The target was a CopG family transcriptional regulator from Nitrobacteraceae: MAKAKSRSTSLPESLDLKVRSIALRENRTPANVLENAVRVFTSMPPELRALLIETSADEANGARRLEDLSRRIMFALARDRFEAAAVKLARSSAEIDEELLTADELTLDPSPAPVTG

The starting design was a 93-residue minibinder: SRRDRREISRTANRMRRIFARLMNVAEDAHDKGEGIPEALRQMRRLLDQLYRLLRRLQNNPLAGEHEDEIGEIKFVLDFKSRAVARMERKYLQ

The predicted pose of the binder on its target:
Amino acid sequence: MAKAKSRSTSLPESLDLKVRSIALRENRTPANVLENAVRVFTSMPPELRALLIETSADEANGARRLEDLSRRIMFALARDRFEAAAVKLARSSAEIDEELLTADELTLDPSPAPVTG
Amino acid sequence: SRRDRREISRTANRMRRIFARLMNVAEDAHDKGEGIPEALRQMRRLLDQLYRLLRRLQNNPLAGEHEDEIGEIKFVLDFKSRAVARMERKYLQ
Repeated sequence: MAKAKSRSTSLPESLDLKVRSIALRENRTPANVLENAVRVFTSMPPELRALLIETSADEANGARRLEDLSRRIMFALARDRFEAAAVKLARSSAEIDEELLTADELTLDPSPAPVTG
Repeated sequence: SRRDRREISRTANRMRRIFARLMNVAEDAHDKGEGIPEALRQMRRLLDQLYRLLRRLQNNPLAGEHEDEIGEIKFVLDFKSRAVARMERKYLQ
């Protein structure tokens, strides 16, 4: 188990309420919500972090823009993760069939020997 | 056996087609900004089909050999089901 490093910071009341609301709805502790948020954010490239911070600070359009972006991210992640797993699942079974076919039908020597007159 | 392996492959490929349709319905509804209740009902029907196919994968005697892939599929379907449920509460009250 890695050593935990304690870091204290004050949260504005509105942000604290959001964290507690997320924790309740998702059956997590508030500490876990914060840890996950930091883990995800710090894993991003610095350019993305800067853009997200500036977008969230946009009082007029920030919330709507973040919602739109989040929806597109969710679409991309869902498509990618599902497809990768499903293709791997289908391919593993097909590979077994290919092994049986190869053993049954072909005993080819990989050395080509063209015979042309 | 060989029948069980073929069933896994056929089921997985059928799930690929249905999941793609689910995601296309979601994107179309978002792009048009209309027909949201109808799109949500269609997404729920497609999710129901996907869960029946997931159960078929889980009940296959060879499921243990594919635990990671089946688990990942389940995770994504559970994620989409919760997202659809949140939208249903918002638009179909």

The site ran along a helical stretch of the target, where nonpolar Met74, Phe75, Ala78, Phe82, Ala86 and Leu89 lay among charged Arg71, Arg79, Arg81 and Glu83. The binder met it mainly with helices 1 and 3. All structures and effects on binding described here came from computation rather than measurement.

## Candidate 1

Predicted affinity increased over the starting design with N24D, H30F, F79I and M87Q. On binder helix 1, Asp24 turned a hydrogen bond to target Arg79 into a salt bridge, a plausible benefit on this basic patch. Phe30 still lay against target Arg71 but lacked histidine's hydrogen bond. On helix 3, Ile79 gave up contact with target Met74, and position 87 remained unengaged. No mutation could be credited alone, and all four entered the parent sequence, the best design so far.

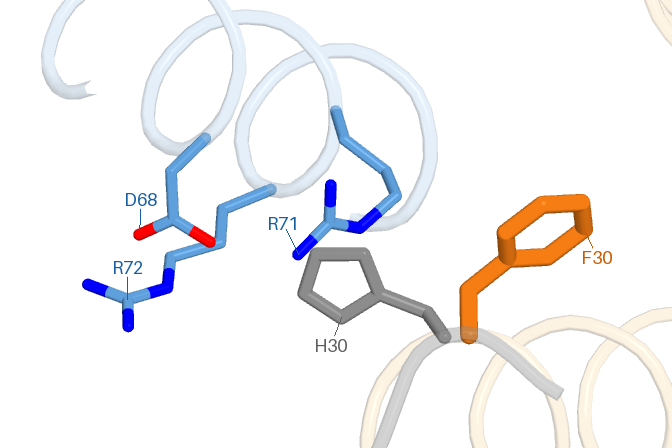
H30F beside target Asp68, Arg71 and Arg72, with the old side chain gray, the new one orange and target residues blue. Only one of the repeated predictions is pictured each time, with dashes for its possible hydrogen bonds; some don't hold up in repeat predictions, and the text doesn't count them.

## Candidate 2

R6M, I8V, F19S and F30R, all on helix 1, were together computed to be unfavorable. Met6 could not keep the salt bridge to target Asp97, and the small Ser19 lost target Ala78, although Val8 preserved its contacts. Arg30 brought positive charge near target Arg72, probably causing repulsion. The bridge from Asp24 to target Arg79 also disappeared.

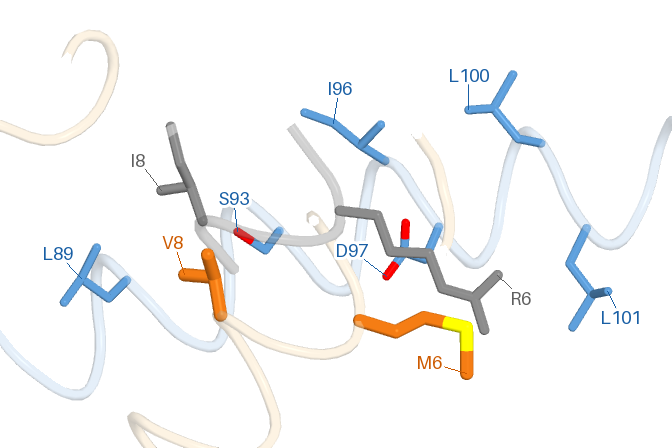
I8V and R6M with target Leu89, Ser93, Ile96 and Asp97.

## Candidate 3

With R5Y, F19I, E72D and L77Y, predicted binding was far weaker. In the parent sequence, Arg5 touched target Ile96, Glu72 paired with target Arg81, and Phe19 and Leu77 both met target Phe82. Disturbed packing around that ring may have mattered, but the candidate could not be placed reliably enough to assess its contacts.

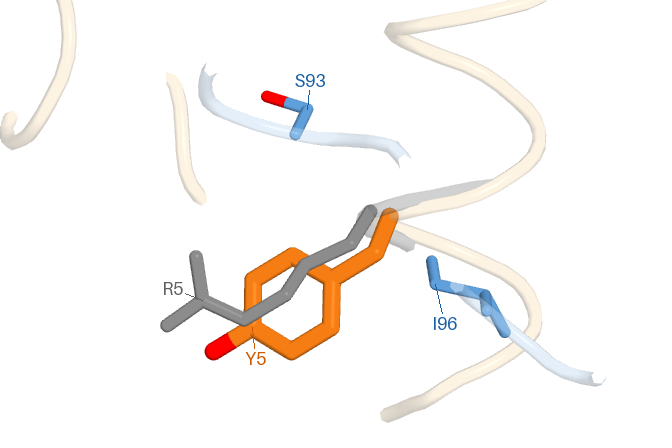
R5Y overlaid on the parent's pose, near target Ser93 and Ile96.

## Candidate 4

The candidate carrying R5S, M15Q, F19G and F75R was expected to be a weaker binder. Gly19 removed the ring that had covered target Ala78 and Phe82, while Gln15 set a polar group against the latter. On helix 3, Arg75 replaced packing against target Arg81 with a like charge. New hydrogen bonds from Ser5 to the target backbone apparently did not compensate.

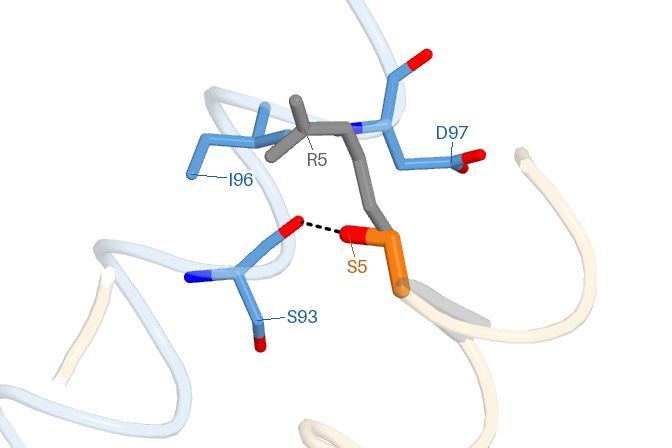
R5S near target Ser93, Ile96 and Asp97, with the old binder overlaid on the new pose.

## Candidate 5

Predicted affinity decreased with R6Q, L50I, E72M and F75Y. Gln6 lost the salt bridge to target Asp97, and Met72 stayed against target Arg81 but could no longer balance its charge. Neither Tyr75 nor Ile50, on helix 2, held a lasting target contact. The missing charge pairs offered a likely explanation.

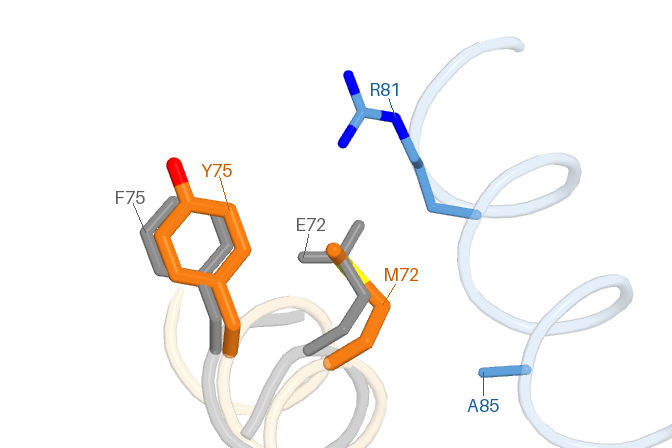
E72M and F75Y beside target Arg81 and Ala85.

## Candidate 6

I8M, A12Y, M23Q and I73E were expected to reduce affinity sharply. Binder Ile73 had rested on target Phe82, Ala85 and Ala86, and glutamate there probably paid a price for burying charge, despite a hydrogen bond to the target backbone. Tyr12 added bulk near target Ala86, Met8 lost target Ser93, and Gln23 traded its packing for a hydrogen bond. Both salt bridges to target Arg79 vanished.

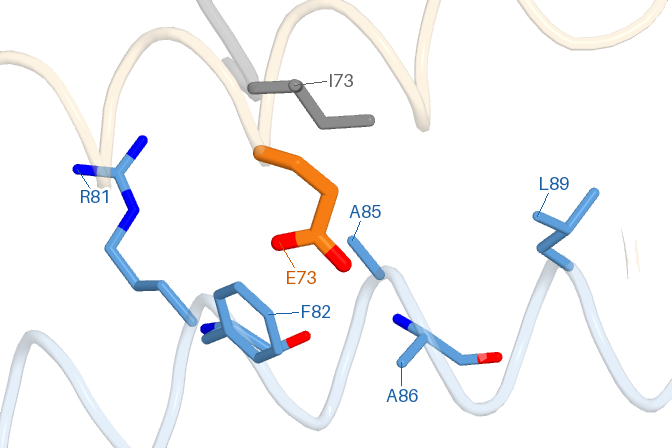
I73E among target Phe82, Ala85, Ala86 and Leu89.

## Candidate 7

Predicted binding was weaker after R16M, A26I, E27V and D31E. Met16 and Val27 retained packing along helix 1 but gave up salt bridges to target Glu83 and Arg79, respectively. Ile26 lost target Phe75, Glu31 remained unengaged, and Asp24 also parted from target Arg79. Nonpolar contact seemed a poor substitute for these charge pairs.

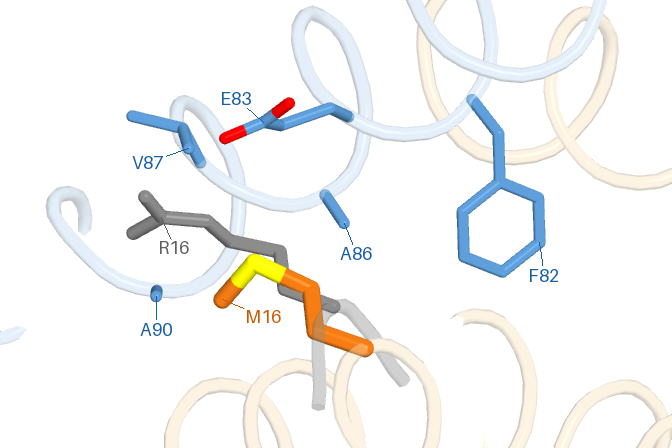
R16M near target Glu83, Ala86 and Val87.

## Candidate 8

The combination of N13I, R16K, E27N and L57R was computed to be unfavorable. Although still positive, Lys16 did not reproduce arginine's bridge to target Glu83, perhaps because of its shorter reach. Neutral Asn27 lost the bridge to target Arg79, as did Asp24. Arg57 kept helix 2 against target Leu89, and Ile13 found no stable partner.

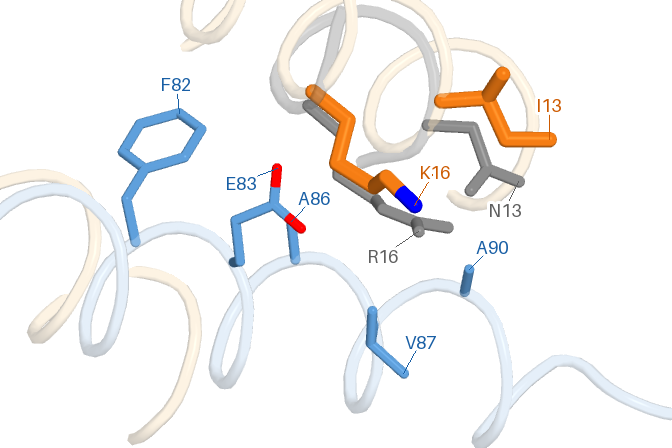
R16K and N13I with target Glu83, Val87 and Ala90.

## Candidate 9

R2H, M23E, D31G and A83M decreased predicted affinity. Binder Met23 had spanned target Phe75 and Arg79, whereas Glu23 touched only the arginine. Neighboring Asp24 and Glu27 both lost their bridges, so a third acid may have overcrowded the patch. Met83 gained packing against target Met74, while His2 and Gly31 had no consistent partners.

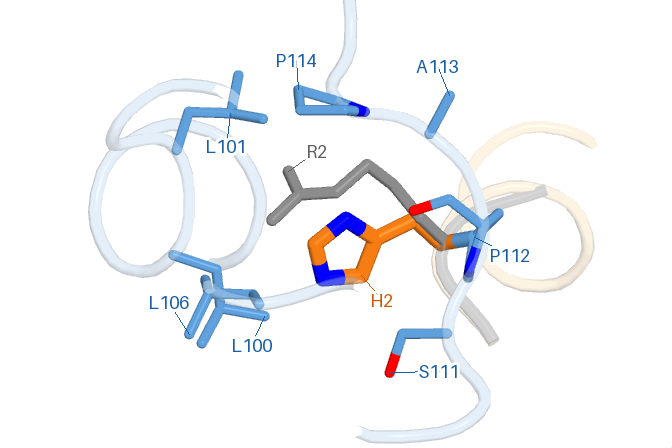
R2H near target Leu100, Leu101 and Leu106, with the old binder overlaid on the new pose.

## Candidate 10

The candidate with D31N, V76I, K80M and A83F was expected to be a stronger binder. On helix 3, two marginal contacts filled out: Met80 settled against target Phe75, and Phe83 reached target Arg71, Met74 and Phe75. Ile76 kept valine's partners, while Asn31 on helix 1 hydrogen-bonded to target Arg71. Fuller coverage of the nonpolar patch probably helped, and this candidate became the parent sequence.

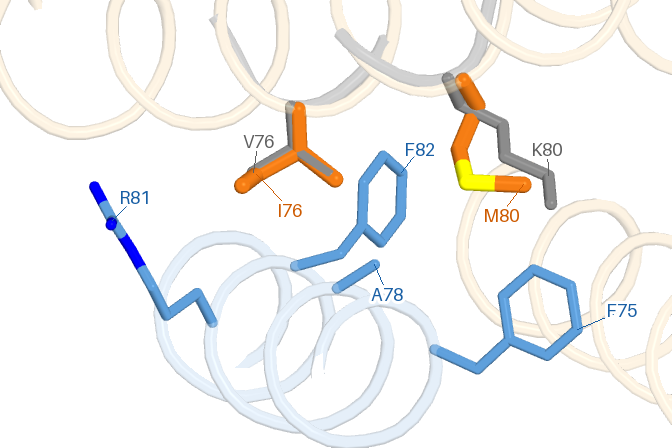
V76I and K80M with target Phe75, Ala78, Arg81 and Phe82, the old binder overlaid on the new pose.

## Candidate 11

Predicted affinity was essentially unchanged by S9K, A20R, M23I and K90R. Arg20 added a salt bridge to target Glu83, and Arg90 preserved one to target Glu67. However, Lys9 lost a hydrogen bond to the backbone of target Ala90, and Ile23 lost target Phe75. Gains and losses may have canceled, and the parent sequence was kept.

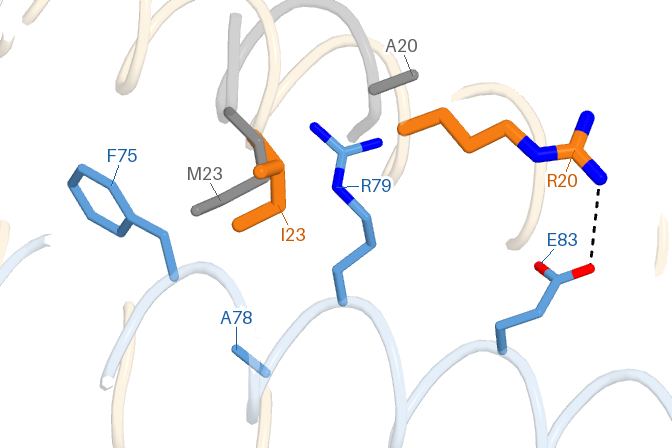
M23I and A20R beside target Phe75, Arg79 and Glu83.

## Candidate 12

F30H, N31D, I76V and F83A, all returns to starting residues, were computed to be roughly neutral. Ala83 retained only target Met74, and Met80 lost target Phe75, while Val76 kept the same partners. His30 hydrogen-bonded to target Asp68 and Arg71, and Asp31 paired with target Arg72, possibly offsetting the lost packing. The parent sequence stayed in place.

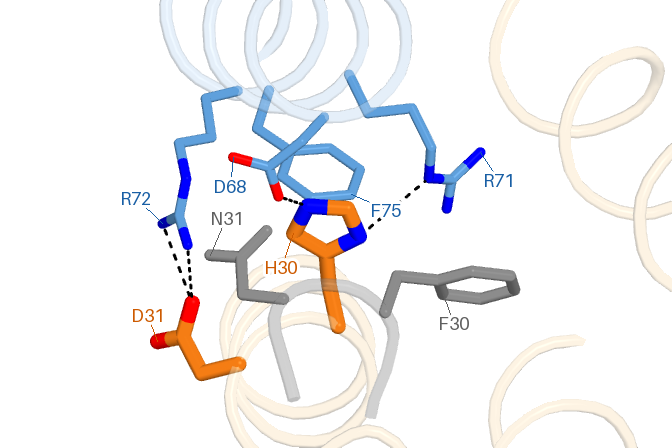
F30H and N31D with target Asp68, Arg71, Arg72 and Phe75.

## Candidate 13

With I8M, R16P, M23Q and E69Q, predicted binding remained about the same. Pro16 and Gln69 dropped salt bridges to target Glu83 and Lys88, and Met8 kept its partners. Gln23 hydrogen-bonded to target Arg79 as Glu27 lost its bridge there. The contacts did not explain this tolerance, especially as proline tends to disrupt helices. None of the mutations was retained.

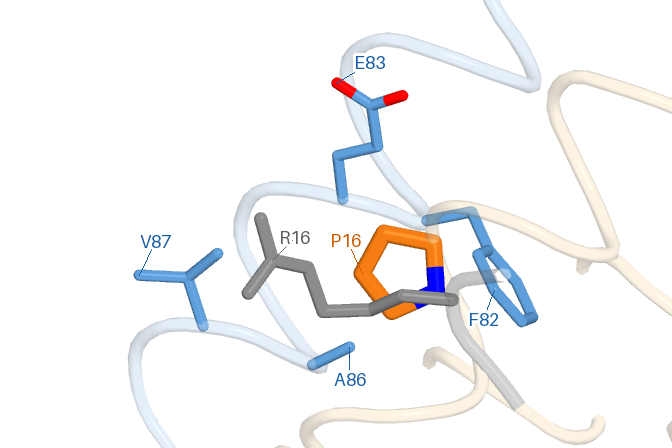
R16P near target Phe82, Glu83, Ala86 and Val87.

## Candidate 14

N31D, I76V, F83A and Q87M were expected to have little effect on affinity. Ala83 gave up target Arg71 and Phe75, but Met87, one helical turn along, took over both, suggesting that either position could cover this patch. Asp31 paired with target Arg72, and Val76 still met target Ala78, Arg81 and Phe82. The parent sequence stood.

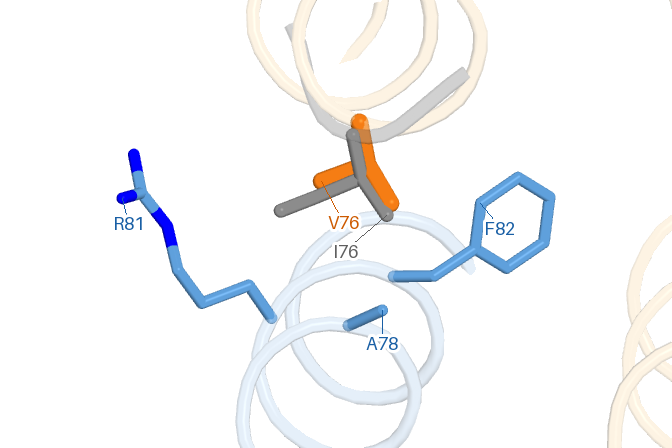
I76V against target Ala78, Arg81 and Phe82.

## Candidate 15

Predicted affinity held about level with R5A, R17P, F30H and N31D. Ala5 exchanged target Ile96 for Ser93 and Asp97, and His30 maintained a hydrogen bond to target Arg71. Asp31 lost asparagine's contacts, and position 17 remained outside the interface. A bridge from binder Arg2 to target Asp97 may have compensated. These mutations were not carried forward.

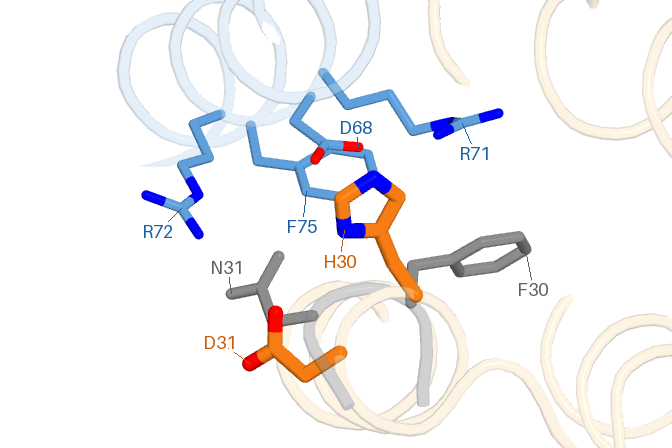
F30H and N31D near target Asp68, Arg71, Arg72 and Phe75.

## Candidate 16

R2Q, I8V, F19Y and I79N left predicted binding similar to that of the parent sequence. Tyr19 kept an aromatic ring against target Ala78 and Phe82, and Val8 still touched target Leu89 and Ser93. Gln2 lost a salt bridge to target Glu105 and Asn79 only grazed target Met74, suggesting that those contacts were dispensable.

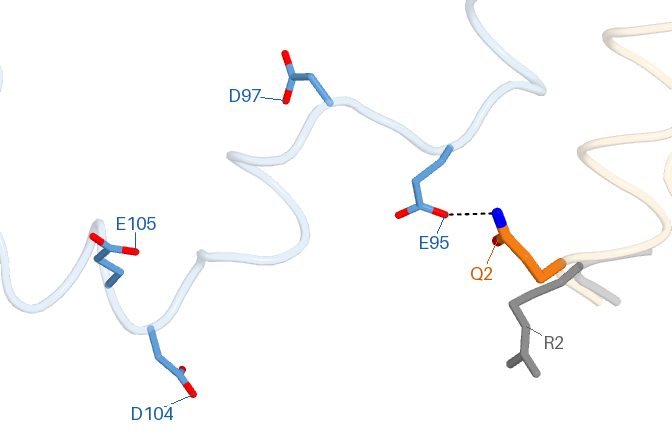
R2Q with target Glu95, Asp97, Asp104 and Glu105.

## The resulting design

Candidate 10 was the best overall, with far stronger predicted binding than the starting design. It carried N24D, H30F, D31N, V76I, F79I, K80M, A83F and M87Q.

Its sequence was: SRRDRREISRTANRMRRIFARLMDVAEDAFNKGEGIPEALRQMRRLLDQLYRLLRRLQNNPLAGEHEDEIGEIKFILDIMSRFVARQERKYLQ

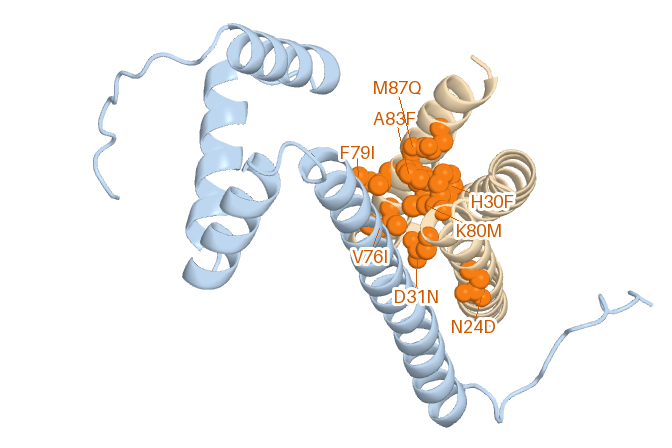
The final complex, with the target pale blue, the binder pale orange and side chains that differ from the start as orange spheres.

The predictions favored a nonpolar center around target Ala78, Phe82 and Ala86, supplied by binder Met15, Phe19, Ile73, Leu77 and either isoleucine or valine at 76. Binder position 19 appeared to need an aromatic ring. They also favored covering target Met74 and Phe75 with large nonpolar side chains, such as binder Met80 and Phe83, with Met87 a possible alternative to the latter.

Around this center, the predictions favored complementary charges: acids at binder positions 24 and 27 for target Arg79, an acid at 72 for target Arg81, and arginines at 6 and 16 for target Asp97 and Glu83, although not every bridge was indispensable. Binder positions 30 and 31 accommodated phenylalanine or histidine and asparagine or aspartate, respectively. Because mutations always came in groups, the features to avoid remained inferences: positive charge at binder positions 30 or 75, acids at 23 or 73, tyrosine's bulk at 12 or 77, and loss of both bridges to target Arg79.